A tryptophan, the only one in the site, sits on a helix among aliphatic and acidic side chains, near a loop carrying a histidine. This surface belongs to our target, an adenylate/guanylate cyclase domain-containing protein from a Deltaproteobacteria bacterium, and the binder is a nanobody. Every structure here is modelled, and computation, not measurement, decides whether a mutation strengthens, weakens or preserves binding.

Target: MTFREAELVLFTADLAGYARATAHMPPLEVAELLEGWYRELDAVIGRRGGRVVKYMGDGCLATFPTDRCLAAAEAATQLLDHRSATGLEIRVGVRIHLGIVAEGEVEVGADRRYDVFGSAVNDLFRMGGARSVLIIEPVYHRLPEDQRGSWHKHHVPAVYAWAR

Starting nanobody: QVQLVESGGGLAQAGGSLRLSCAASGRTSGIFVMAWFRQPPGKEREFVAAGSTVLGSTYYADSVKGRFTISRDNAKNTVYLQMNSLKPEDTAVYYCAASRGILPTPGQTYDYWGQGTQVTVSS

The two are predicted to dock like this:
Amino acid sequence: MTFREAELVLFTADLAGYARATAHMPPLEVAELLEGWYRELDAVIGRRGGRVVKYMGDGCLATFPTDRCLAAAEAATQLLDHRSATGLEIRVGVRIHLGIVAEGEVEVGADRRYDVFGSAVNDLFRMGGARSVLIIEPVYHRLPEDQRGSWHKHHVPAVYAWAR
Amino acid sequence: QVQLVESGGGLAQAGGSLRLSCAASGRTSGIFVMAWFRQPPGKEREFVAAGSTVLGSTYYADSVKGRFTISRDNAKNTVYLQMNSLKPEDTAVYYCAASRGILPTPGQTYDYWGQGTQVTVSS
Repeated sequence: MTFREAELVLFTADLAGYARATAHMPPLEVAELLEGWYRELDAVIGRRGGRVVKYMGDGCLATFPTDRCLAAAEAATQLLDHRSATGLEIRVGVRIHLGIVAEGEVEVGADRRYDVFGSAVNDLFRMGGARSVLIIEPVYHRLPEDQRGSWHKHHVPAVYAWAR
Repeated sequence: QVQLVESGGGLAQAGGSLRLSCAASGRTSGIFVMAWFRQPPGKEREFVAAGSTVLGSTYYADSVKGRFTISRDNAKNTVYLQMNSLKPEDTAVYYCAASRGILPTPGQTYDYWGQGTQVTVSS
């Protein structure tokens, strides 16, 4: 199977506070929680032209085409389109990056899985802890000008945070 | 395998209040989101409010924000809708719904539904 290089929007979502919230939950209930979450991630991301690469514990890694930076940002803000009743519970966090990756199907034995590789994937996970949505500066500049006002510079260089 | 039973509907005056209840029974494991929908006379069913126990968060339709409050009593497996400042346009059959997802949003898949309770608000 051949890998190829591509520039992609890289997207990760996770649940801050997940480990603490599930520490005393029966394993079957954790499985039900994660299945529901994964289905929601698949639906929100897929509806906007993204692709979920894989699910990982409390979250996922996904990609969007480079001409869909707005769609990726909208997927992220949709996942947070709700109001915390306590302010101290599990919070959805999203990080969005842009970079060149190798993509293709990894074959190990009989298992074949699409995946993406490269330093850009590592950079996505190094964007800092997401309290809501973080986007890398190149993604911010690809947003329509009239929508950039909802994003503020983050203390991590070259990163922007969703204001709401 | 999950049964939802609404109660607390009835007649109210405009400006008044009502509190709806929805008791869940059966295999309630994995039910993290409970929601209220309503169907006004001659209209399609519409989302009202939802809450998530996992995220500790809520979502309200714009038409009810500031007037309606969703809450939950975990010991009773019961969700409530406190409806204040009622308007004649709040007249509808109110349905309780539940989801195995975690996001308390209108776009969620709601797997379980109650039979509904009538709310009538007179002018």

Numbering is sequential along each chain, with no antibody scheme. Each round mutates the best nanobody so far, the incumbent, and is compared with it.

## Round 1: L103M

Would you say L103M, in CDR3, hurts or helps binding?

Result: it is predicted to hurt, badly. Leu103 lies against target Trp37, Glu40 and Leu79, and its backbone hydrogen-bonds to Glu40. The methionine variant cannot be placed reliably. Both side chains are hydrophobic, so leucine's compact, branched shape may be what suits this spot.

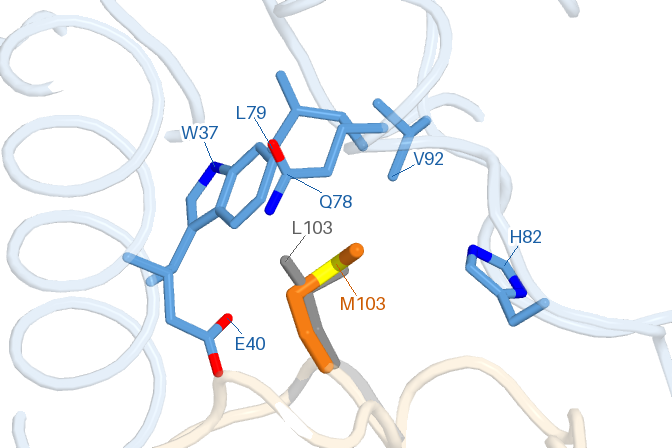
L103M by target Trp37, Glu40 and Leu79, with the old side chain gray, the new one orange and target residues blue. Here and below, any dashes link polar atoms that lie close in one sampled model; the discussion ignores those that don't recur across predictions.

## Round 2: Y59A

How would you rate Y59A, in CDR2: helpful, harmful or neutral?

Result: harmful, by prediction. Tyr59 rests on target Asp81, and cutting it to a methyl group leaves no dependable model of the complex. The ring may lend support that alanine cannot.

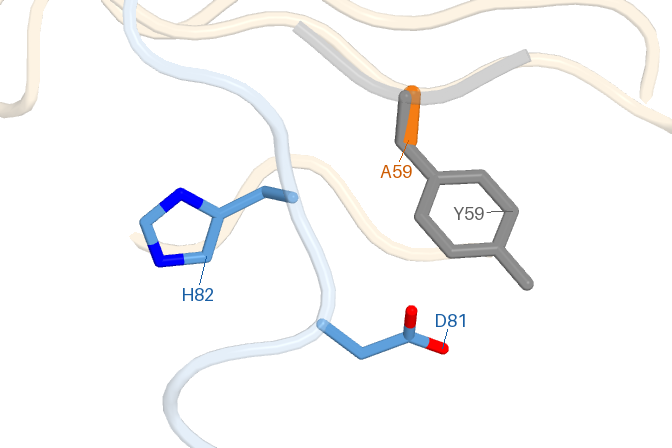
Y59A by target Asp81 and His82.

## Round 3: Q108V

Does Q108V, in CDR3, hurt binding?

Result: no, it is predicted to help greatly. Gln108 touches and hydrogen-bonds to target Glu40, whereas valine only grazes it. Losing a hydrogen bond can be affordable, since water offers polar groups similar partners. Perhaps glutamine crowds a glutamate that the CDR3 backbone already engages. Q108V joins the incumbent.

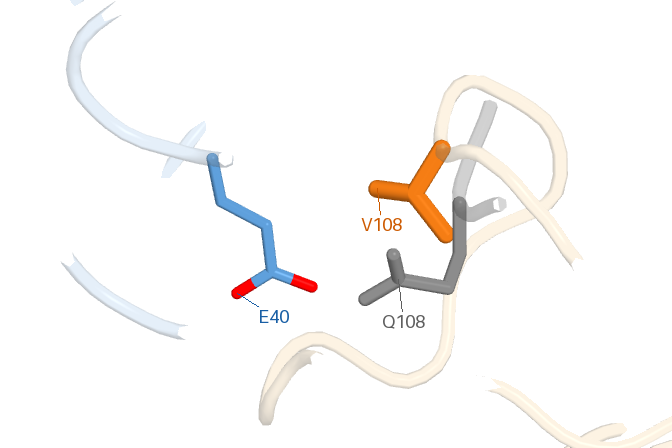
Q108V by target Glu40.

## Round 4: T58W and G101N

Are T58W in CDR2 and G101N in CDR3, together, likely to harm binding?

Result: yes, severe harm is expected. Thr58 makes a backbone-to-backbone hydrogen bond with target Arg83, while Gly101 skims target Gly36 and Glu40. The double mutant finds no trustworthy placement. Either added bulk could obstruct a close approach, and we cannot divide the blame.

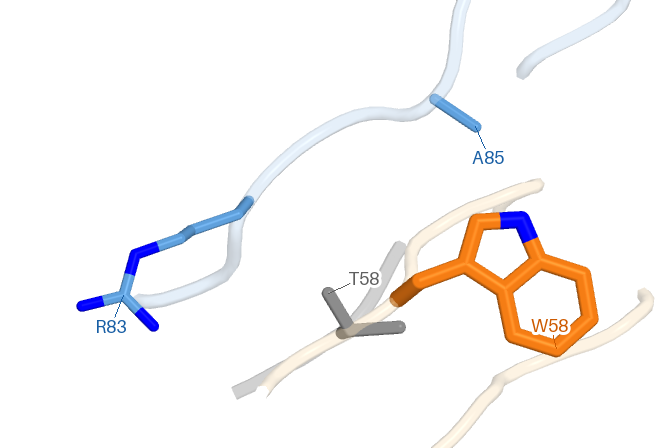
T58W by target Arg83 and Ala85.

## Round 5: T58Q

Would T58Q alone make the nanobody bind any differently from the incumbent?

Result: yes, more weakly in the model. Glutamine keeps the backbone bond to target Arg83, and binder Arg27 even gains a salt bridge with target Glu32, so the contacts do not explain the loss. Threonine's branching favors an extended backbone, which might steady this pairing.

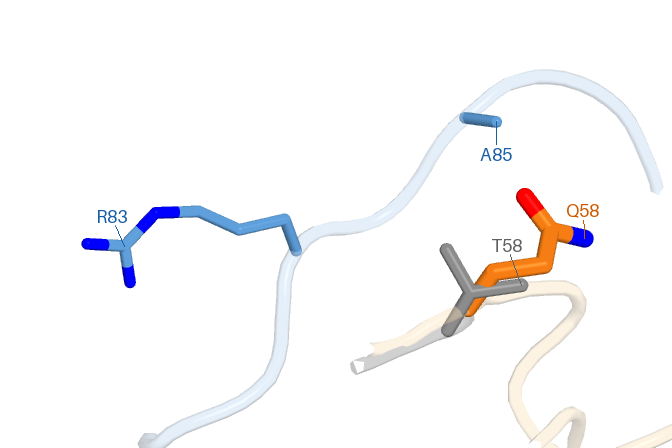
T58Q by target Arg83 and Ala85.

## Round 6: Y59H

Does Y59H, in CDR2, hurt or help?

Result: it hurts predicted binding. Like tyrosine in the incumbent, histidine touches target Asp81 and His82, and it adds a hydrogen bond to Asp81's backbone. Binder Gly107 also gains a backbone bond to target Arg47. These gains leave the decline unexplained: extra hydrogen bonds are no guarantee.

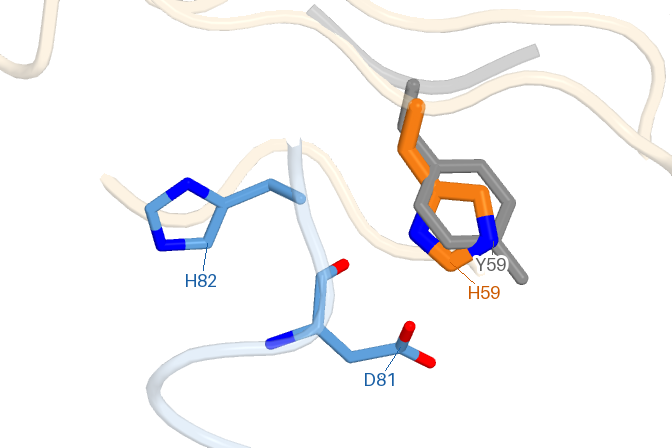
Y59H by target Asp81 and His82.

## Round 7: L55F

Is L55F, in CDR2, helpful, harmful or neutral?

Result: it is computed to be harmful. Leu55 nestles among target His82, Ile90 and Val92; phenylalanine instead meets Ala21 and Ile90, and the nanobody shifts. Binder Gly56 loses its backbone bond to target Ala85, and binder Ser57 lets go of target His82. New contacts with target Ser84, Thr86 and Leu88 apparently fail to compensate. The ring may be awkward to accommodate here.

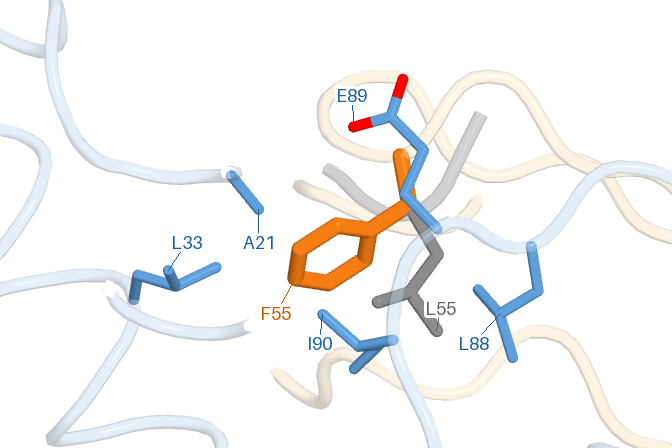
L55F by target Ala21, Leu33 and Ile90, with the old binder superimposed on the new pose.

## Round 8: V54F

Does V54F, one position earlier in CDR2, hurt binding?

Result: no, the prediction is that it helps. Val54 touches target Leu33 and Ile90; phenylalanine keeps both and reaches Ala21 and Thr22, plausibly covering nonpolar surface beyond valine's reach. Elsewhere, binder Gly107 gains a backbone bond to target Arg47, while binder Gly30 loses its bond to target Glu32 and binder Leu55 leaves target Val92. V54F is carried forward.

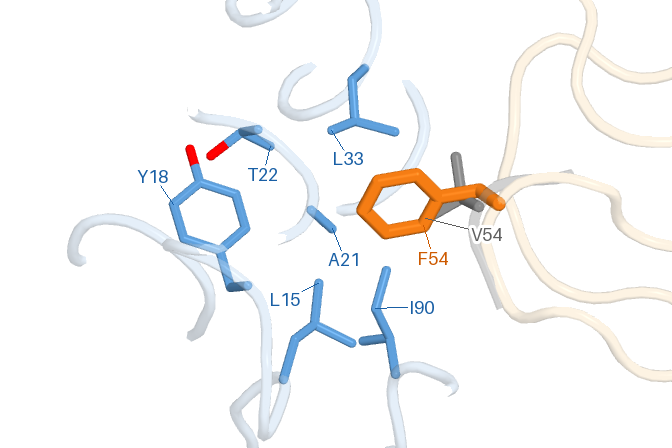
V54F by target Ala21, Thr22, Leu33 and Ile90.

## Round 9: G56R and S57L

Is the CDR2 pair G56R and S57L likely to be harmful?

Result: yes, the predicted loss is large. Gly56 pairs its backbone with target Ala85, and Ser57 hydrogen-bonds to target His82. Arginine merely brushes target Leu88, while leucine touches His82 and Leu88 without a hydrogen bond. Binder Thr58 also loses its backbone bond to target Arg83. Despite new bonds elsewhere, the loops seem to come unzipped, though neither mutation can be singled out.

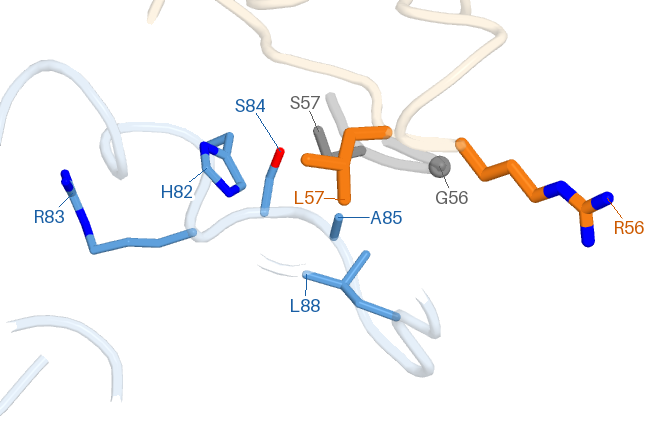
G56R and S57L by target His82, Arg83, Ala85 and Leu88.

## Round 10: L55F

With Phe54 now next door, would L55F change how the incumbent binds?

Result: yes, it is expected to bind more weakly. Leucine here touches target Ile90, and phenylalanine adds Leu15, His82 and Val92. But binder Phe54 trades target Thr22 for Leu15, binder Ser57 sits less snugly on target His82, and binder Gly107 loses its bond to target Arg47. Even with new CDR1 bonds to target Glu32, the ring seems again to gain contacts at its neighbors' expense.

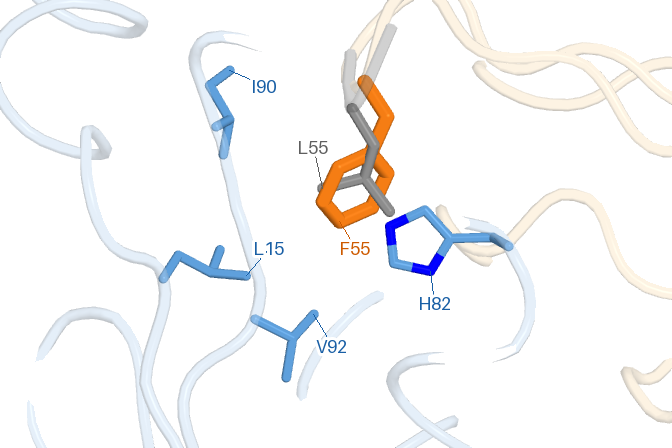
L55F by target Leu15, His82, Ile90 and Val92.

## Round 11: V108A

Would you expect V108A, in CDR3, to hurt or help?

Result: neither, as modelled. In this incumbent Val108 leans on target Glu40. Alanine makes no lasting target contact, and binder Gly107's bond to target Arg47 disappears. So the gain in round 3 probably came more from removing glutamine than from adding valine. Val108 stays.

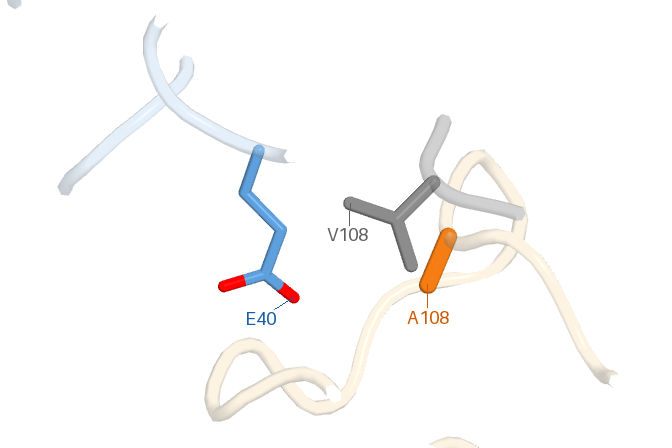
V108A by target Glu40.

## Round 12: Y59S and T105I

How do you rate Y59S in CDR2 combined with T105I in CDR3?

Result: the pair is predicted to help. Tyr59 rests on target Asp81, whereas serine contacts His82. Thr105 hardly reaches target Asp81, whereas isoleucine settles against Gln78, perhaps using the nonpolar stretch of that side chain. Binder Gly56 adds a backbone bond to target Thr86. Neither mutation is tested alone, so the credit belongs to the pair, and both enter the incumbent.

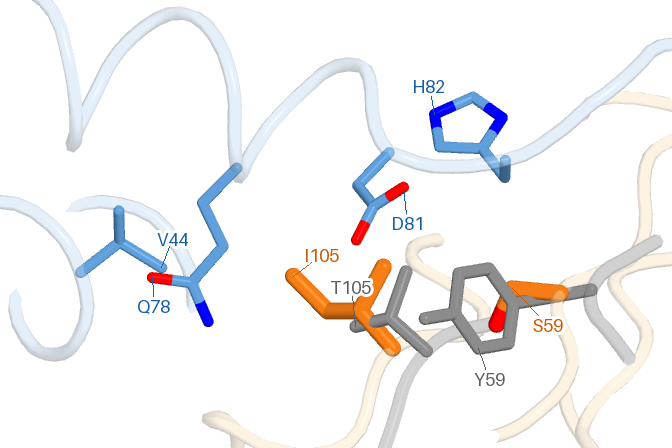
Y59S and T105I by target Gln78, Asp81 and His82.

## Round 13: P104S

Does P104S, in CDR3, hurt binding?

Result: yes, predicted binding falls sharply. Pro104 lies against target His82, while serine holds no stable contact. Binder Ser57 loses its hydrogen bond to His82 and binder Gly56 its bond to target Thr86, although contacts with target Asp81 and a salt bridge from binder Arg100 to target Glu32 appear. Proline probably both stiffens CDR3 and gives the histidine a surface to rest on.

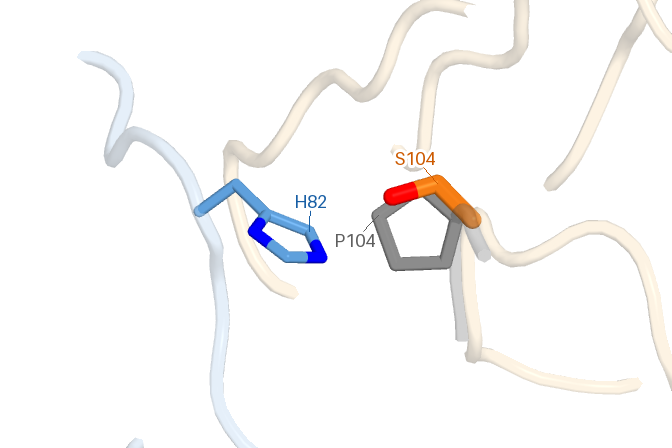
P104S by target His82.

## Round 14: I102N

Is I102N, in CDR3, likely to harm binding?

Result: yes, it is likely very harmful, the model says. Ile102 sits among target Leu15, Leu33 and Trp37, with its backbone bonded to Glu40. The asparagine variant yields no reliable arrangement. Its size is similar, but burying its amide here would presumably cost hydrogen bonds to water with little in return.

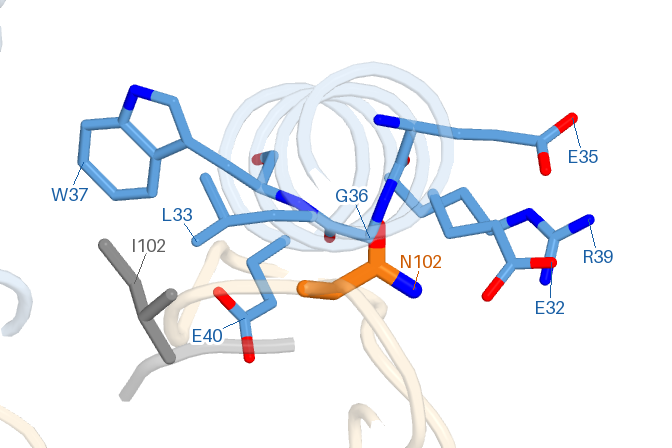
I102N by target Leu33, Trp37 and Glu40, with the variant superimposed on the earlier pose.

## Round 15: G101H

Would G101H, in CDR3, leave binding any different?

Result: yes, far weaker by computation. Gly101 lightly touches target Gly36, Trp37 and Glu40; histidine presses on Arg39 and Glu40. Binder Leu103 gains contact with target Leu79, but binder Gly56 loses its bond to target Thr86. Glycine may let the loop bend close to the helix, which would also fit round 4.

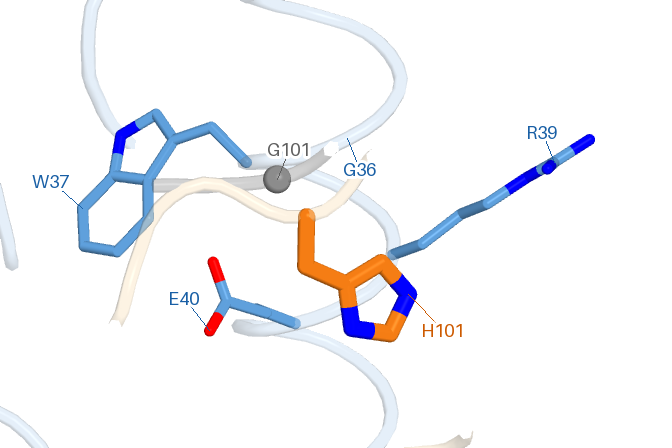
G101H by target Gly36, Trp37, Arg39 and Glu40.

## Round 16: L55G

Will L55G, in CDR2, hurt or help?

Result: it is expected to hurt a great deal. Leu55 contacts target Ile90, and without its side chain no convincing complex emerges. Glycine likely leaves a gap and loosens the loop. Taken with both phenylalanine rounds, this suggests a need for a medium-sized hydrophobic residue.

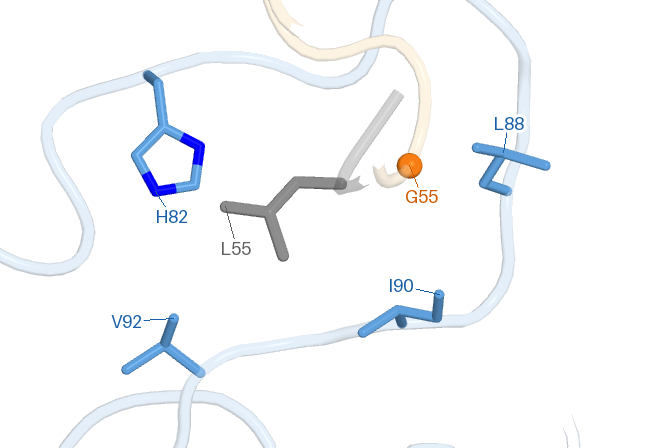
L55G by target His82, Ile90 and Val92, with the variant superimposed on the earlier pose.

## Round 17: V108G

Where would you put V108G, in CDR3: helpful, harmful or neutral?

Result: neutral, by prediction. Glycine gives up valine's contact with target Glu40, and binder Thr109 meets target Arg39 and Glu40 instead. Binder Gly56 loses its backbone bonds to target Ala85 and Thr86, yet the outcome hardly moves, which the contacts do not fully explain. Valine again seems dispensable, but the incumbent stands.

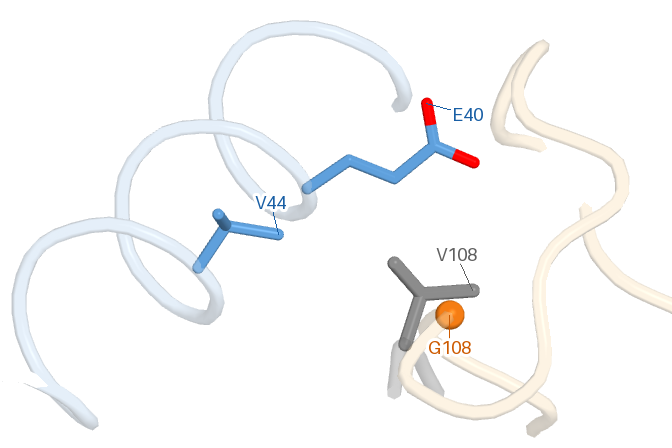
V108G by target Glu40 and Val44.

## What the target wants

The best design overall comes from round 12 and carries V54F, Y59S, T105I and Q108V. Its modelled interface is confident, and it is predicted to bind far better than the start.

Final nanobody: QVQLVESGGGLAQAGGSLRLSCAASGRTSGIFVMAWFRQPPGKEREFVAAGSTFLGSTSYADSVKGRFTISRDNAKNTVYLQMNSLKPEDTAVYYCAASRGILPIPGVTYDYWGQGTQVTVSS

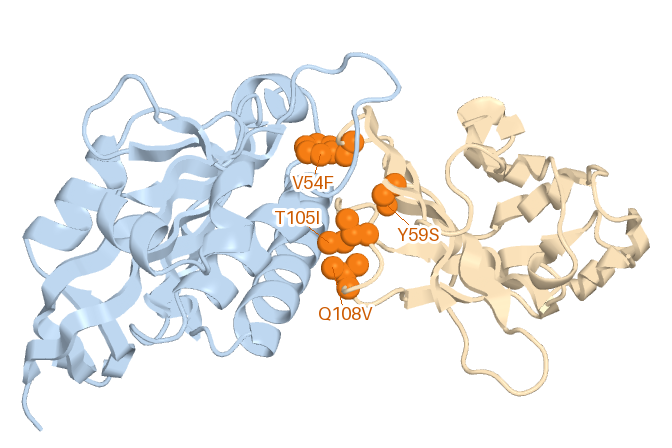
The final complex, with the target pale blue, the binder pale orange and side chains that differ from the start as orange spheres.

In CDR3, the predictions favor branched hydrophobic residues, Ile102 and Leu103, against target Trp37, with their backbones bonded to target Glu40. These are best flanked by glycine at binder position 101 and by proline at 104, resting on target His82. At 108, valine, alanine and glycine serve about equally.

In CDR2, they favor an aromatic ring at 54, spanning target Ala21, Thr22, Leu33 and Ile90, and leucine at 55. Gly56, Ser57 and Thr58 are worth keeping for their hydrogen bonds to the target loop from His82 to Thr86. Binder Ser59 and Ile105 are supported only as a pair.

On the binder, the predictions argue against side chains at 101, a polar residue at 102, methionine at 103, serine at 104 and glutamine at 108. They also disfavor phenylalanine or glycine at 55, added bulk across 56 to 58, and alanine or histidine in place of Tyr59. Throughout, a good fit appears to matter more than extra contacts.